# Editing a minibinder against an ANTAR domain-containing protein

The starting design is a helical minibinder of 92 residues that lays its second and third helices against the target, an ANTAR domain-containing protein. All structures and outcomes here are computed predictions, not laboratory measurements.

Target: MILKPNLLSQGQMLFSQDEFNKELGLAKEEIIKTAIESVRSALLIEREACAAIVEELAKDQDIGTAQVMVHAAEAIRNRIPSQRI

Starting design: SEEELKKELAKIMKIIDEGEEANVKALEEAIRKNAGNPRLQRRLRHALDHTRRFFRSMRKLARLAVKGSGDQIKVALDLLKFFMFVVRLVAQ

Predicted starting complex, target first:
């Protein structure tokens, strides 16, 4: 701590408590933000993994069927989530 | 007691470190296993970045708790426990 407010102001406890609450709020906000972004990333990862499975299965199909399956895989990738987290 | 709270804080800090190590290792392995899928690799690297930032912020909260009084330690501990519980639920 570079600053020594106890020489200039109110009690050390009051100043420390306000600073503690501010830092706690900042840490909490960052934790929540990164948790939400991690959930979004997990959803996009799962979506890509599912699309990749469909494309792998398409390799064993005739060209017409494979084309439809590849189209379906892309639809999976482009799905917009309908609910919030 | 404050001494008991400090022991719990040390325990949760160890849980945070172990949680980060496990999650980062799993994501790095997933990145390696998906070298042929650039889209998936990009998403996995993004998740890795957010995972590291999450645990870094958890450590900041834990270090803040070390500086606190008994009530401040309890508040921070409750938050740390909640976030670790949420992370474990999401990881399953």
């Amino acid at each position: 701590m570079i600053l020594k407010p106890n020489l200039l102001s109110q009690g050390q406890m009051l100043f420390s408590q306000d600073e503690f609450n501010k830092e706690l709020g900042l840490a909490k906000e960052e934790i929540i933000k990164t948790a939400i972004e991690s959930v979004r990333s997990a959803l996009l990862i799962e979506r890509e993994a599912c699309a990749a499975i469909v494309e792998e299965l398409a390799k064993d199909q005739d060209i017409g069927t494979a084309q439809v399956m590849v189209h379906a895989a892309e639809a999976i990738r482009n799905r917009i989530p309908s609910q919030r987290i | 007691s404050e001494e008991e709270l400090k022991k719990e804080l040390a325990k949760i800090m160890k849980i945070i470190d172990e949680g980060e190590e496990a999650n980062v290792k799993a994501l790095e392995e997933a990145i390696r296993k998906n070298a042929g899928n650039p889209r998936l690799q990009r998403r996995l690297r993004h998740a890795l970045d957010h995972t590291r930032r999450f645990f870094r912020s958890m450590r900041k909260l834990a270090r803040l708790a070390v500086k606190g009084s008994g009530d401040q330690i309890k508040v921070a501990l409750d938050l740390l426990k909640f976030f670790m519980f949420v992370v474990r639920l999401v990881a399953q």

The binder's helix 2 runs from the target's Glu48 and Ile45, past Ile31, to Phe20. Helix 3 lies alongside, touching the target's Leu24, Lys28, Ile32 and Val39. Each new design edits the incumbent, the best design so far. Edited residues are always the binder's, and their contact partners the target's.

## The two contact helices

What follows from arginine 39 to tyrosine with alanine 47 to glutamate? Arg39 lies against Glu48 and Arg77 and forms a salt bridge with Glu74, while Ala47 grazes Ser41 and Ile45.

Prediction: Computed binding goes down, and the complex cannot be placed reliably. Losing the salt bridge or putting a charge beside Ile45 could be responsible.

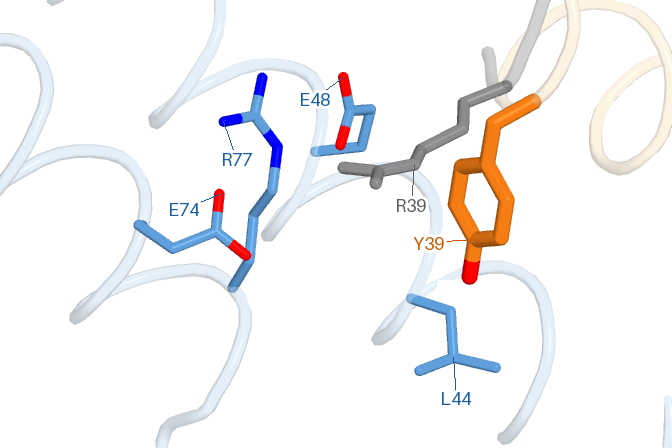
Arginine 39 to tyrosine near the target's Glu48, Glu74 and Arg77, with the old side chain gray, the new one orange and target residues blue. Throughout, dashed lines are the polar contacts of just the one model drawn; the text counts only contacts that most of the models share.

How about glutamate 2 to leucine with leucine 64 to isoleucine? Glu2, in helix 1, has no lasting contact; Leu64 rests on Phe20, Glu23 and Leu24.

Prediction: The score is about level. Leu2 stays unengaged and Ile64 keeps the same partners, so this patch seems to accept either isomer.

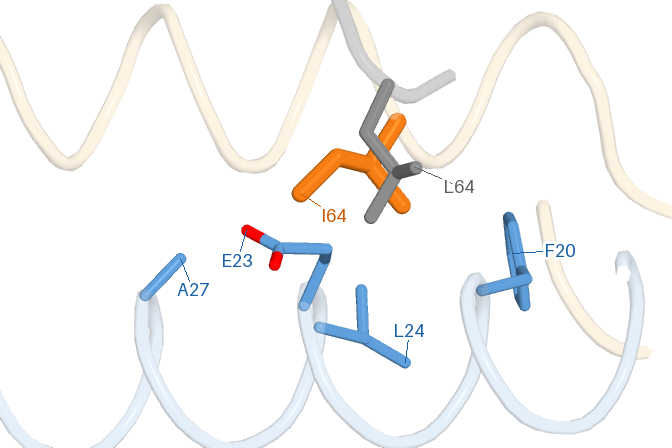
Leucine 64 to isoleucine beside Phe20, Glu23 and Leu24.

What happens with leucine 40 to asparagine and phenylalanine 83 to leucine? Leu40 touches Ile45 and Glu48, and Phe83 covers Lys28, Ile31 and Ile32.

Prediction: Predicted affinity falls, and no dependable pose emerges. Both edits remove nonpolar surface from hydrophobic contacts, and either might be the cause.

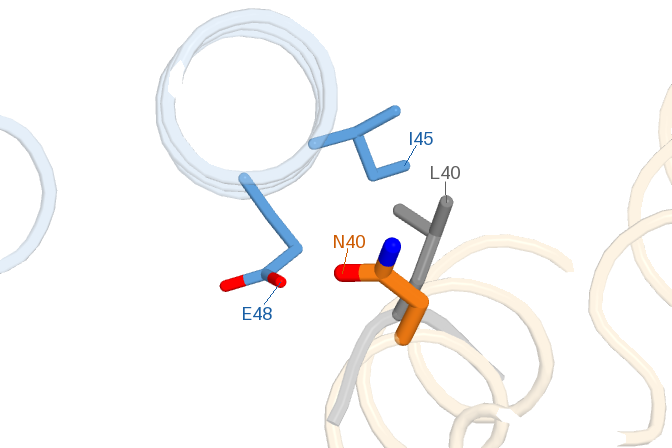
Leucine 40 to asparagine, overlaid on the incumbent's pose near Ile45 and Glu48.

And arginine 39 to aspartate with alanine 65 to leucine? Arg39 pairs with Glu74, and Ala65 just brushes Phe20.

Prediction: This design is far inferior by the score, with an uncertain pose. Glu48 and Glu74 would plausibly repel Asp39, though crowding by Leu65 may contribute.

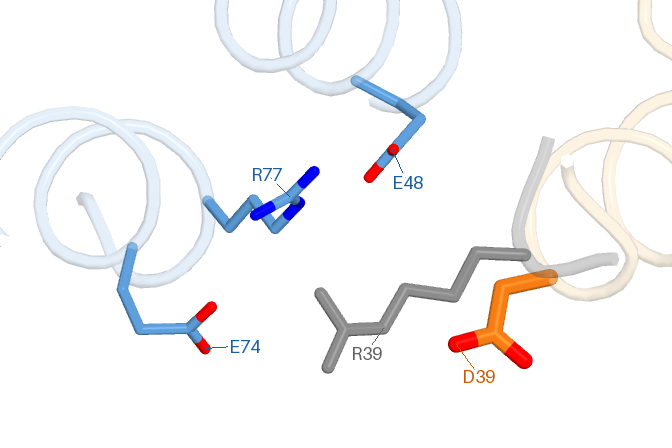
Arginine 39 to aspartate, overlaid on the incumbent's pose near Glu48, Glu74 and Arg77.

What of arginine 53 to lysine with leucine 79 to glutamate? Arg53 forms a salt bridge with Glu37, and Leu79 leans on Leu24 and Lys28.

Prediction: Computed binding holds about steady. Lys53 gives up the bridge and only skims Thr34, while Glu79 leaves Leu24 and forms a bridge with Lys28. The binder's Leu64 also loses Phe20. Gains and losses may cancel, and the starting design remains the incumbent.

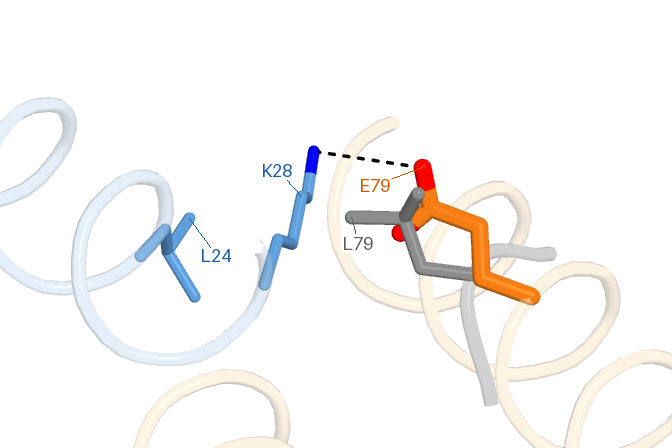
Leucine 79 to glutamate beside Leu24 and Lys28.

## The length of helix 2

What does arginine 43 to leucine do alone? Arg43 sits against Leu44 and Ile45.

Prediction: The edit is predicted to boost binding, and this design becomes the incumbent. Leu43 keeps both partners and adds Glu48. These aliphatic neighbours probably suit a nonpolar side chain better than a charge that has no salt bridge.

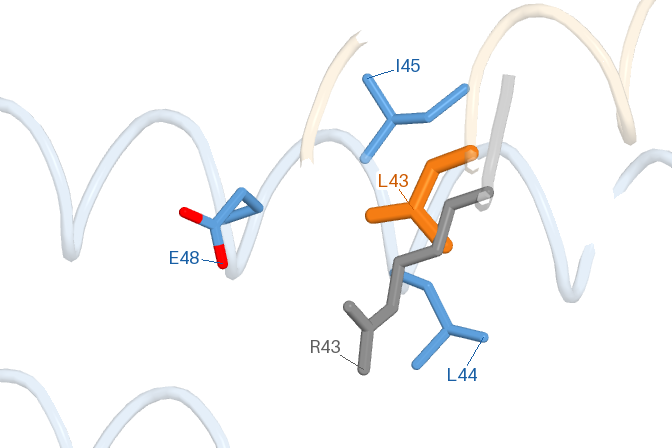
Arginine 43 to leucine beside Leu44, Ile45 and Glu48.

Does alanine 62 to glycine matter? Ala62 makes no persistent contact with the target.

Prediction: Predicted affinity is essentially unchanged. Gly62 makes none either, and glycine's tendency to loosen helices has no evident cost here.

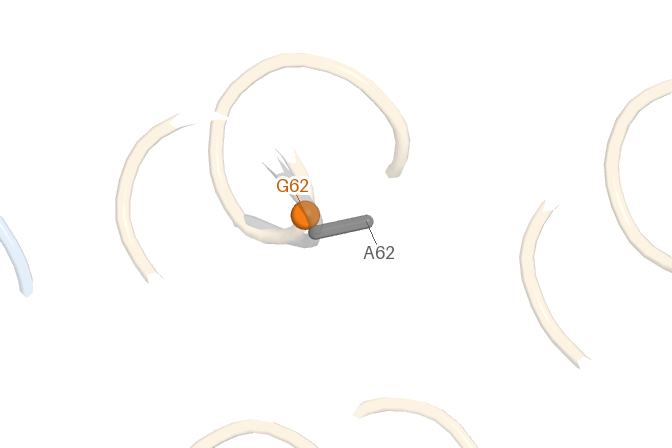
Alanine 62 to glycine, with no target residue close enough to draw.

What comes of serine 57 to tyrosine with lysine 67 to arginine? Ser57 meets Glu30 and Ile31; Lys67 lightly touches Met13 and Leu14 in a target loop.

Prediction: The score stays about the same. Tyr57 keeps serine's partners, Arg67 reaches Phe15, and the binder's Val90 picks up Ser38. Why the added contacts bring no gain is unclear.

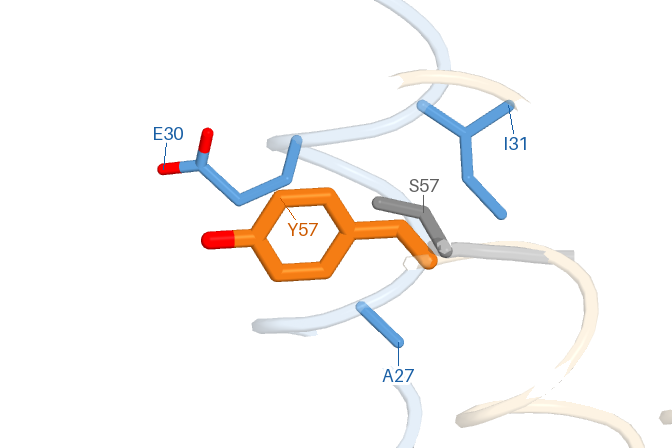
Serine 57 to tyrosine beside Ala27, Glu30 and Ile31.

How does leucine 64 to tyrosine fare with glutamine 72 to asparagine? Leu64 covers Phe20, Glu23 and Leu24, and Gln72, in helix 3, also touches Phe20.

Prediction: Predicted affinity is much lower. Tyr64 retains only Glu23, and Asn72 scarcely reaches Phe20. Elsewhere the binder's Phe54 gains Thr34, but its Leu79 loses Leu24 and its Phe83 loses Lys28. The ring may be too bulky for a site that accepts isoleucine, although the shorter Asn72 could share the blame.

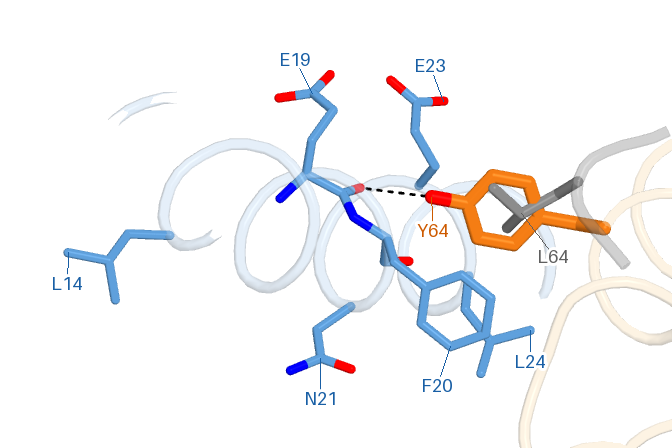
Leucine 64 to tyrosine among Phe20, Glu23 and Leu24.

What about lysine 60 to arginine? Lys60 has no regular partner on the target.

Prediction: Computed binding hardly moves. Arg60 keeps the positive charge and likewise finds no partner.

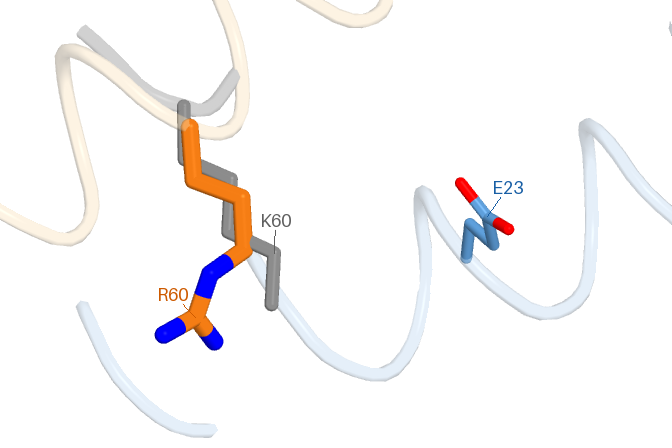
Lysine 60 to arginine near Glu23.

What does lysine 67 to arginine do by itself? Lys67 is in marginal contact with Met13 and Leu14.

Prediction: The design is on a par with the incumbent by the score. Arg67 only grazes Leu14, suggesting that the choice of basic residue matters little at this edge.

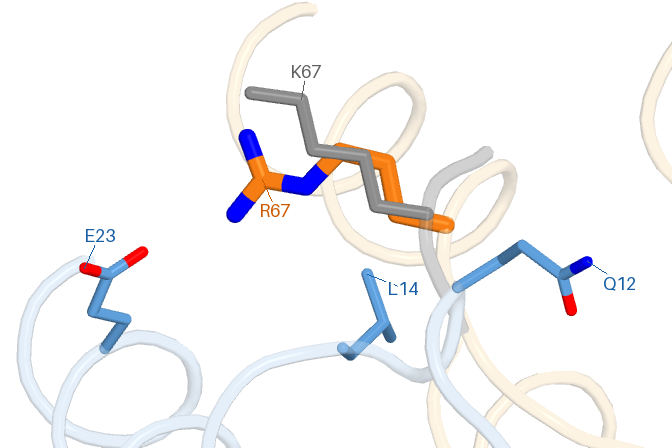
Lysine 67 to arginine near Gln12, Leu14 and Glu23.

And leucine 40 to arginine? Leu40 lies against Ile45 and the acidic Glu48.

Prediction: The edit is predicted to diminish binding. Arg40 loses Ile45 and only brushes Glu48 and Ala49, forming no salt bridge. As with the earlier asparagine, a polar group seems a poor substitute for nonpolar contact with Ile45.

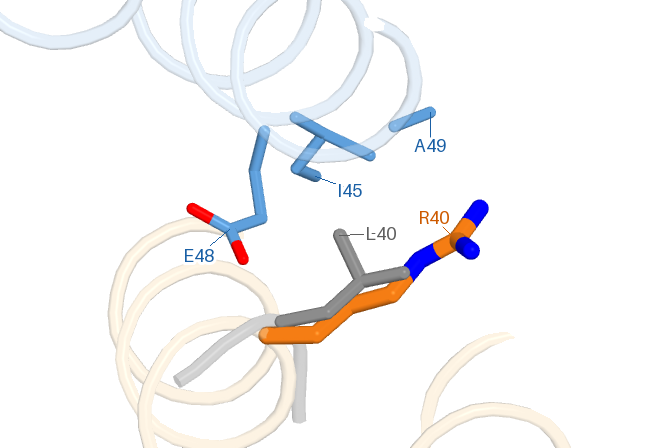
Leucine 40 to arginine near Ile45, Glu48 and Ala49.

## The target surface from Leu24 to Glu48

What happens when alanine 76 to leucine accompanies leucine 79 to glutamate? Ala76 has no stable contact, while Leu79 touches Leu24 and Lys28.

Prediction: Predicted affinity rises, and both edits join Leu43 in the new incumbent. Leu76 covers Leu24, and Glu79 forms a salt bridge with Lys28. The binder's Lys60 now pairs with Glu23, its Phe54 gains Thr34, and its Leu61 gains Lys28 as its Phe83 lets go of it. Leu76 may restore the hydrophobic cover missing from the earlier Glu79 design, but neither edit is tested alone.

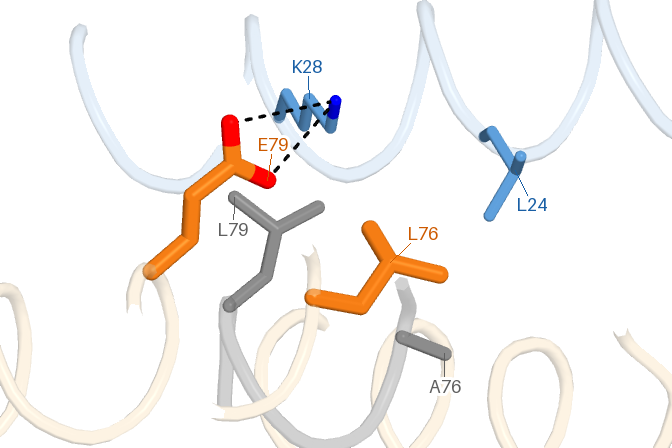
Alanine 76 to leucine and leucine 79 to glutamate beside Leu24 and Lys28.

What results from leucine 40 to methionine with histidine 50 to asparagine? Leu40 contacts Ile45 and Glu48, and His50 rests against Glu37.

Prediction: The design is superior by the score and takes over as incumbent. Met40 keeps leucine's partners and extends to Ala49. Asn50 nestles against Thr34 and Glu37, hydrogen bonding to Ser38 and the backbone of Thr34. The binder's Asn37 and His46 gain hydrogen bonds to Glu48 and Glu37, respectively. Longer nonpolar reach and a compact polar network could each help.

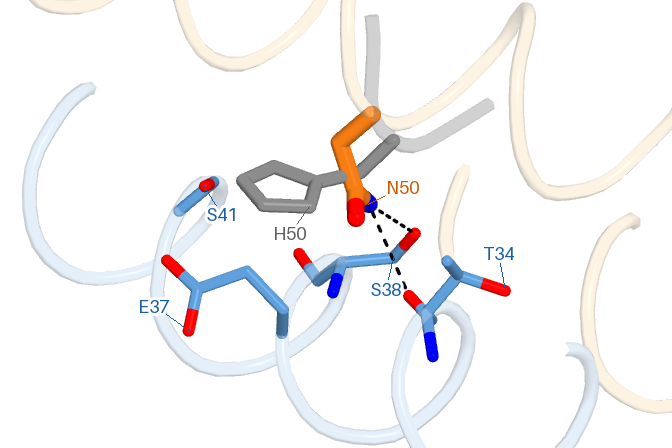
Histidine 50 to asparagine among Thr34, Glu37 and Ser38.

## The periphery and the helical face

What about glutamate 2 to lysine with serine 69 to threonine? Neither Glu2 nor the loop residue Ser69 touches the target consistently.

Prediction: Computed binding is much the same. The replacements also stay off the interface. The binder's Lys67 loses contact with Met13, at no apparent cost.

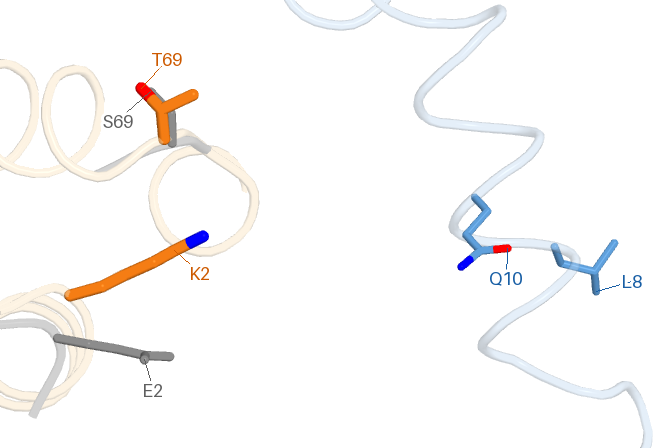
Serine 69 to threonine and glutamate 2 to lysine, with the target's Leu8 and Gln10.

How do leucine 61 to methionine and glutamine 72 to arginine fare? Leu61 touches Ala27, Lys28 and Ile31; Gln72 now only skims Gln17, Phe20 and Asn21.

Prediction: Predicted affinity is about equal. Met61 loses Ala27, while Arg72 settles against Phe20 and hydrogen bonds to Asn21. The binder's Lys67 again leaves Met13. These changes may offset one another.

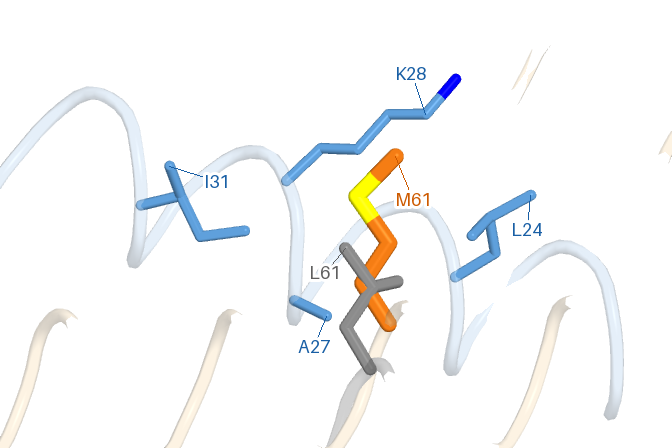
Leucine 61 to methionine beside Ala27, Lys28 and Ile31.

Does glutamate 2 to leucine matter on its own? Glu2 still lacks a steady partner.

Prediction: The score is practically unchanged. Leu2 finds no partner, and the binder's Lys67 slips off Met13. Position 2 appears to lie outside the interface.

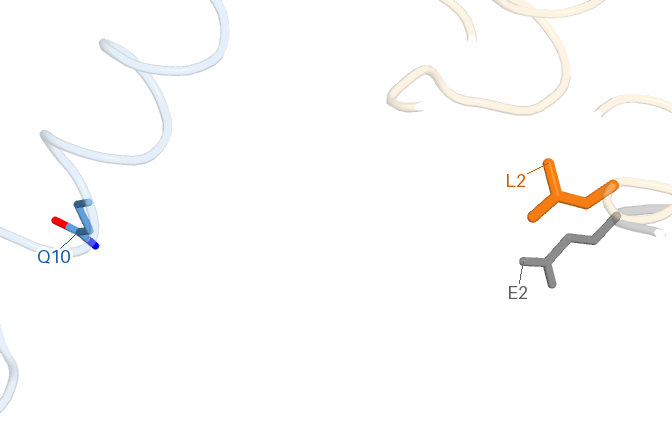
Glutamate 2 to leucine, with the target's Gln10.

What follows from leucine 43 to isoleucine with methionine 58 to tyrosine? Leu43 contacts Leu44, Ile45 and Glu48, and Met58 contacts Ile31.

Prediction: Computed binding goes down. Both replacements keep their partners, but the binder's Phe83 loses Ile32, its Val90 loses Val39 and its Lys67 loses Met13. The bulky Tyr58 may push helix 3 away, though the different branching of Ile43 cannot be excluded.

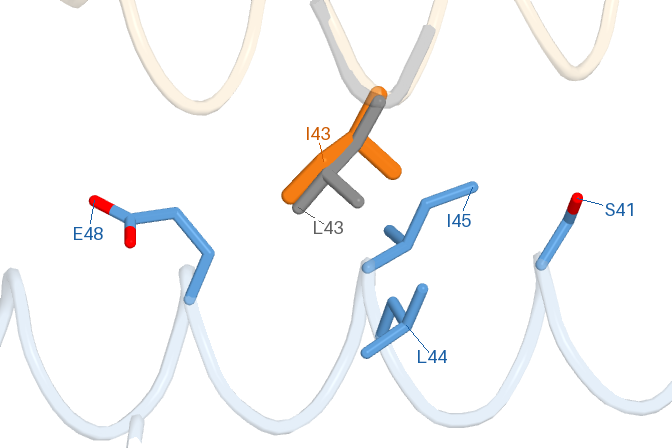
Leucine 43 to isoleucine beside Leu44, Ile45 and Glu48.

## The interface as a whole

The best design carries Met40, Leu43, Asn50, Leu76 and Glu79. It is far superior to the starting design by the score, and its interface is predicted with confidence.

Final design: SEEELKKELAKIMKIIDEGEEANVKALEEAIRKNAGNPRMQRLLRHALDNTRRFFRSMRKLARLAVKGSGDQIKVLLDELKFFMFVVRLVAQ

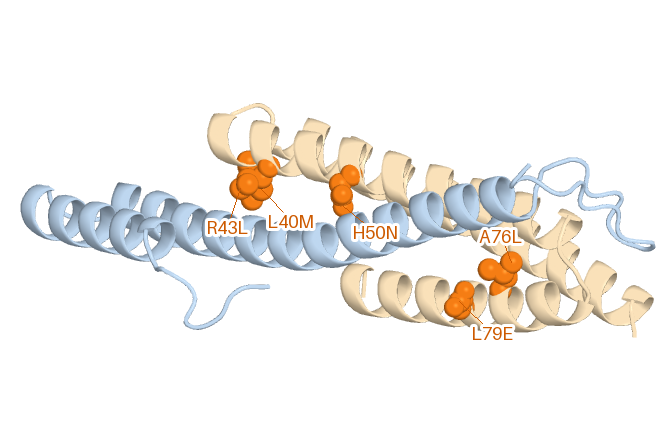
The final complex, with the target pale blue, the binder pale orange and side chains that differ from the start as orange spheres.

The predictions favor a long nonpolar contact strip. Methionine at binder position 40 and leucine at 43 suit the target's Ile45 patch. The binder's Phe54, Met58, Leu61 and Phe83 surround Ile31, leucine or isoleucine at 64 fits against Phe20 and Leu24, and Leu76 adds cover over Leu24.

The favored polar residues have specific partners on the target: Arg39 with Glu74, Asn50 with Thr34 and Ser38, Lys60 with Glu23, and Glu79 with Lys28.

The predictions argue against arginine at binder positions 40 and 43. Less certainly, since these edits come in pairs, they disfavor replacing Arg39, putting asparagine at 40, shrinking Phe83, or placing tyrosine at 58 or 64. The edits tried at positions 2, 62, 67 and 69 make little computed difference.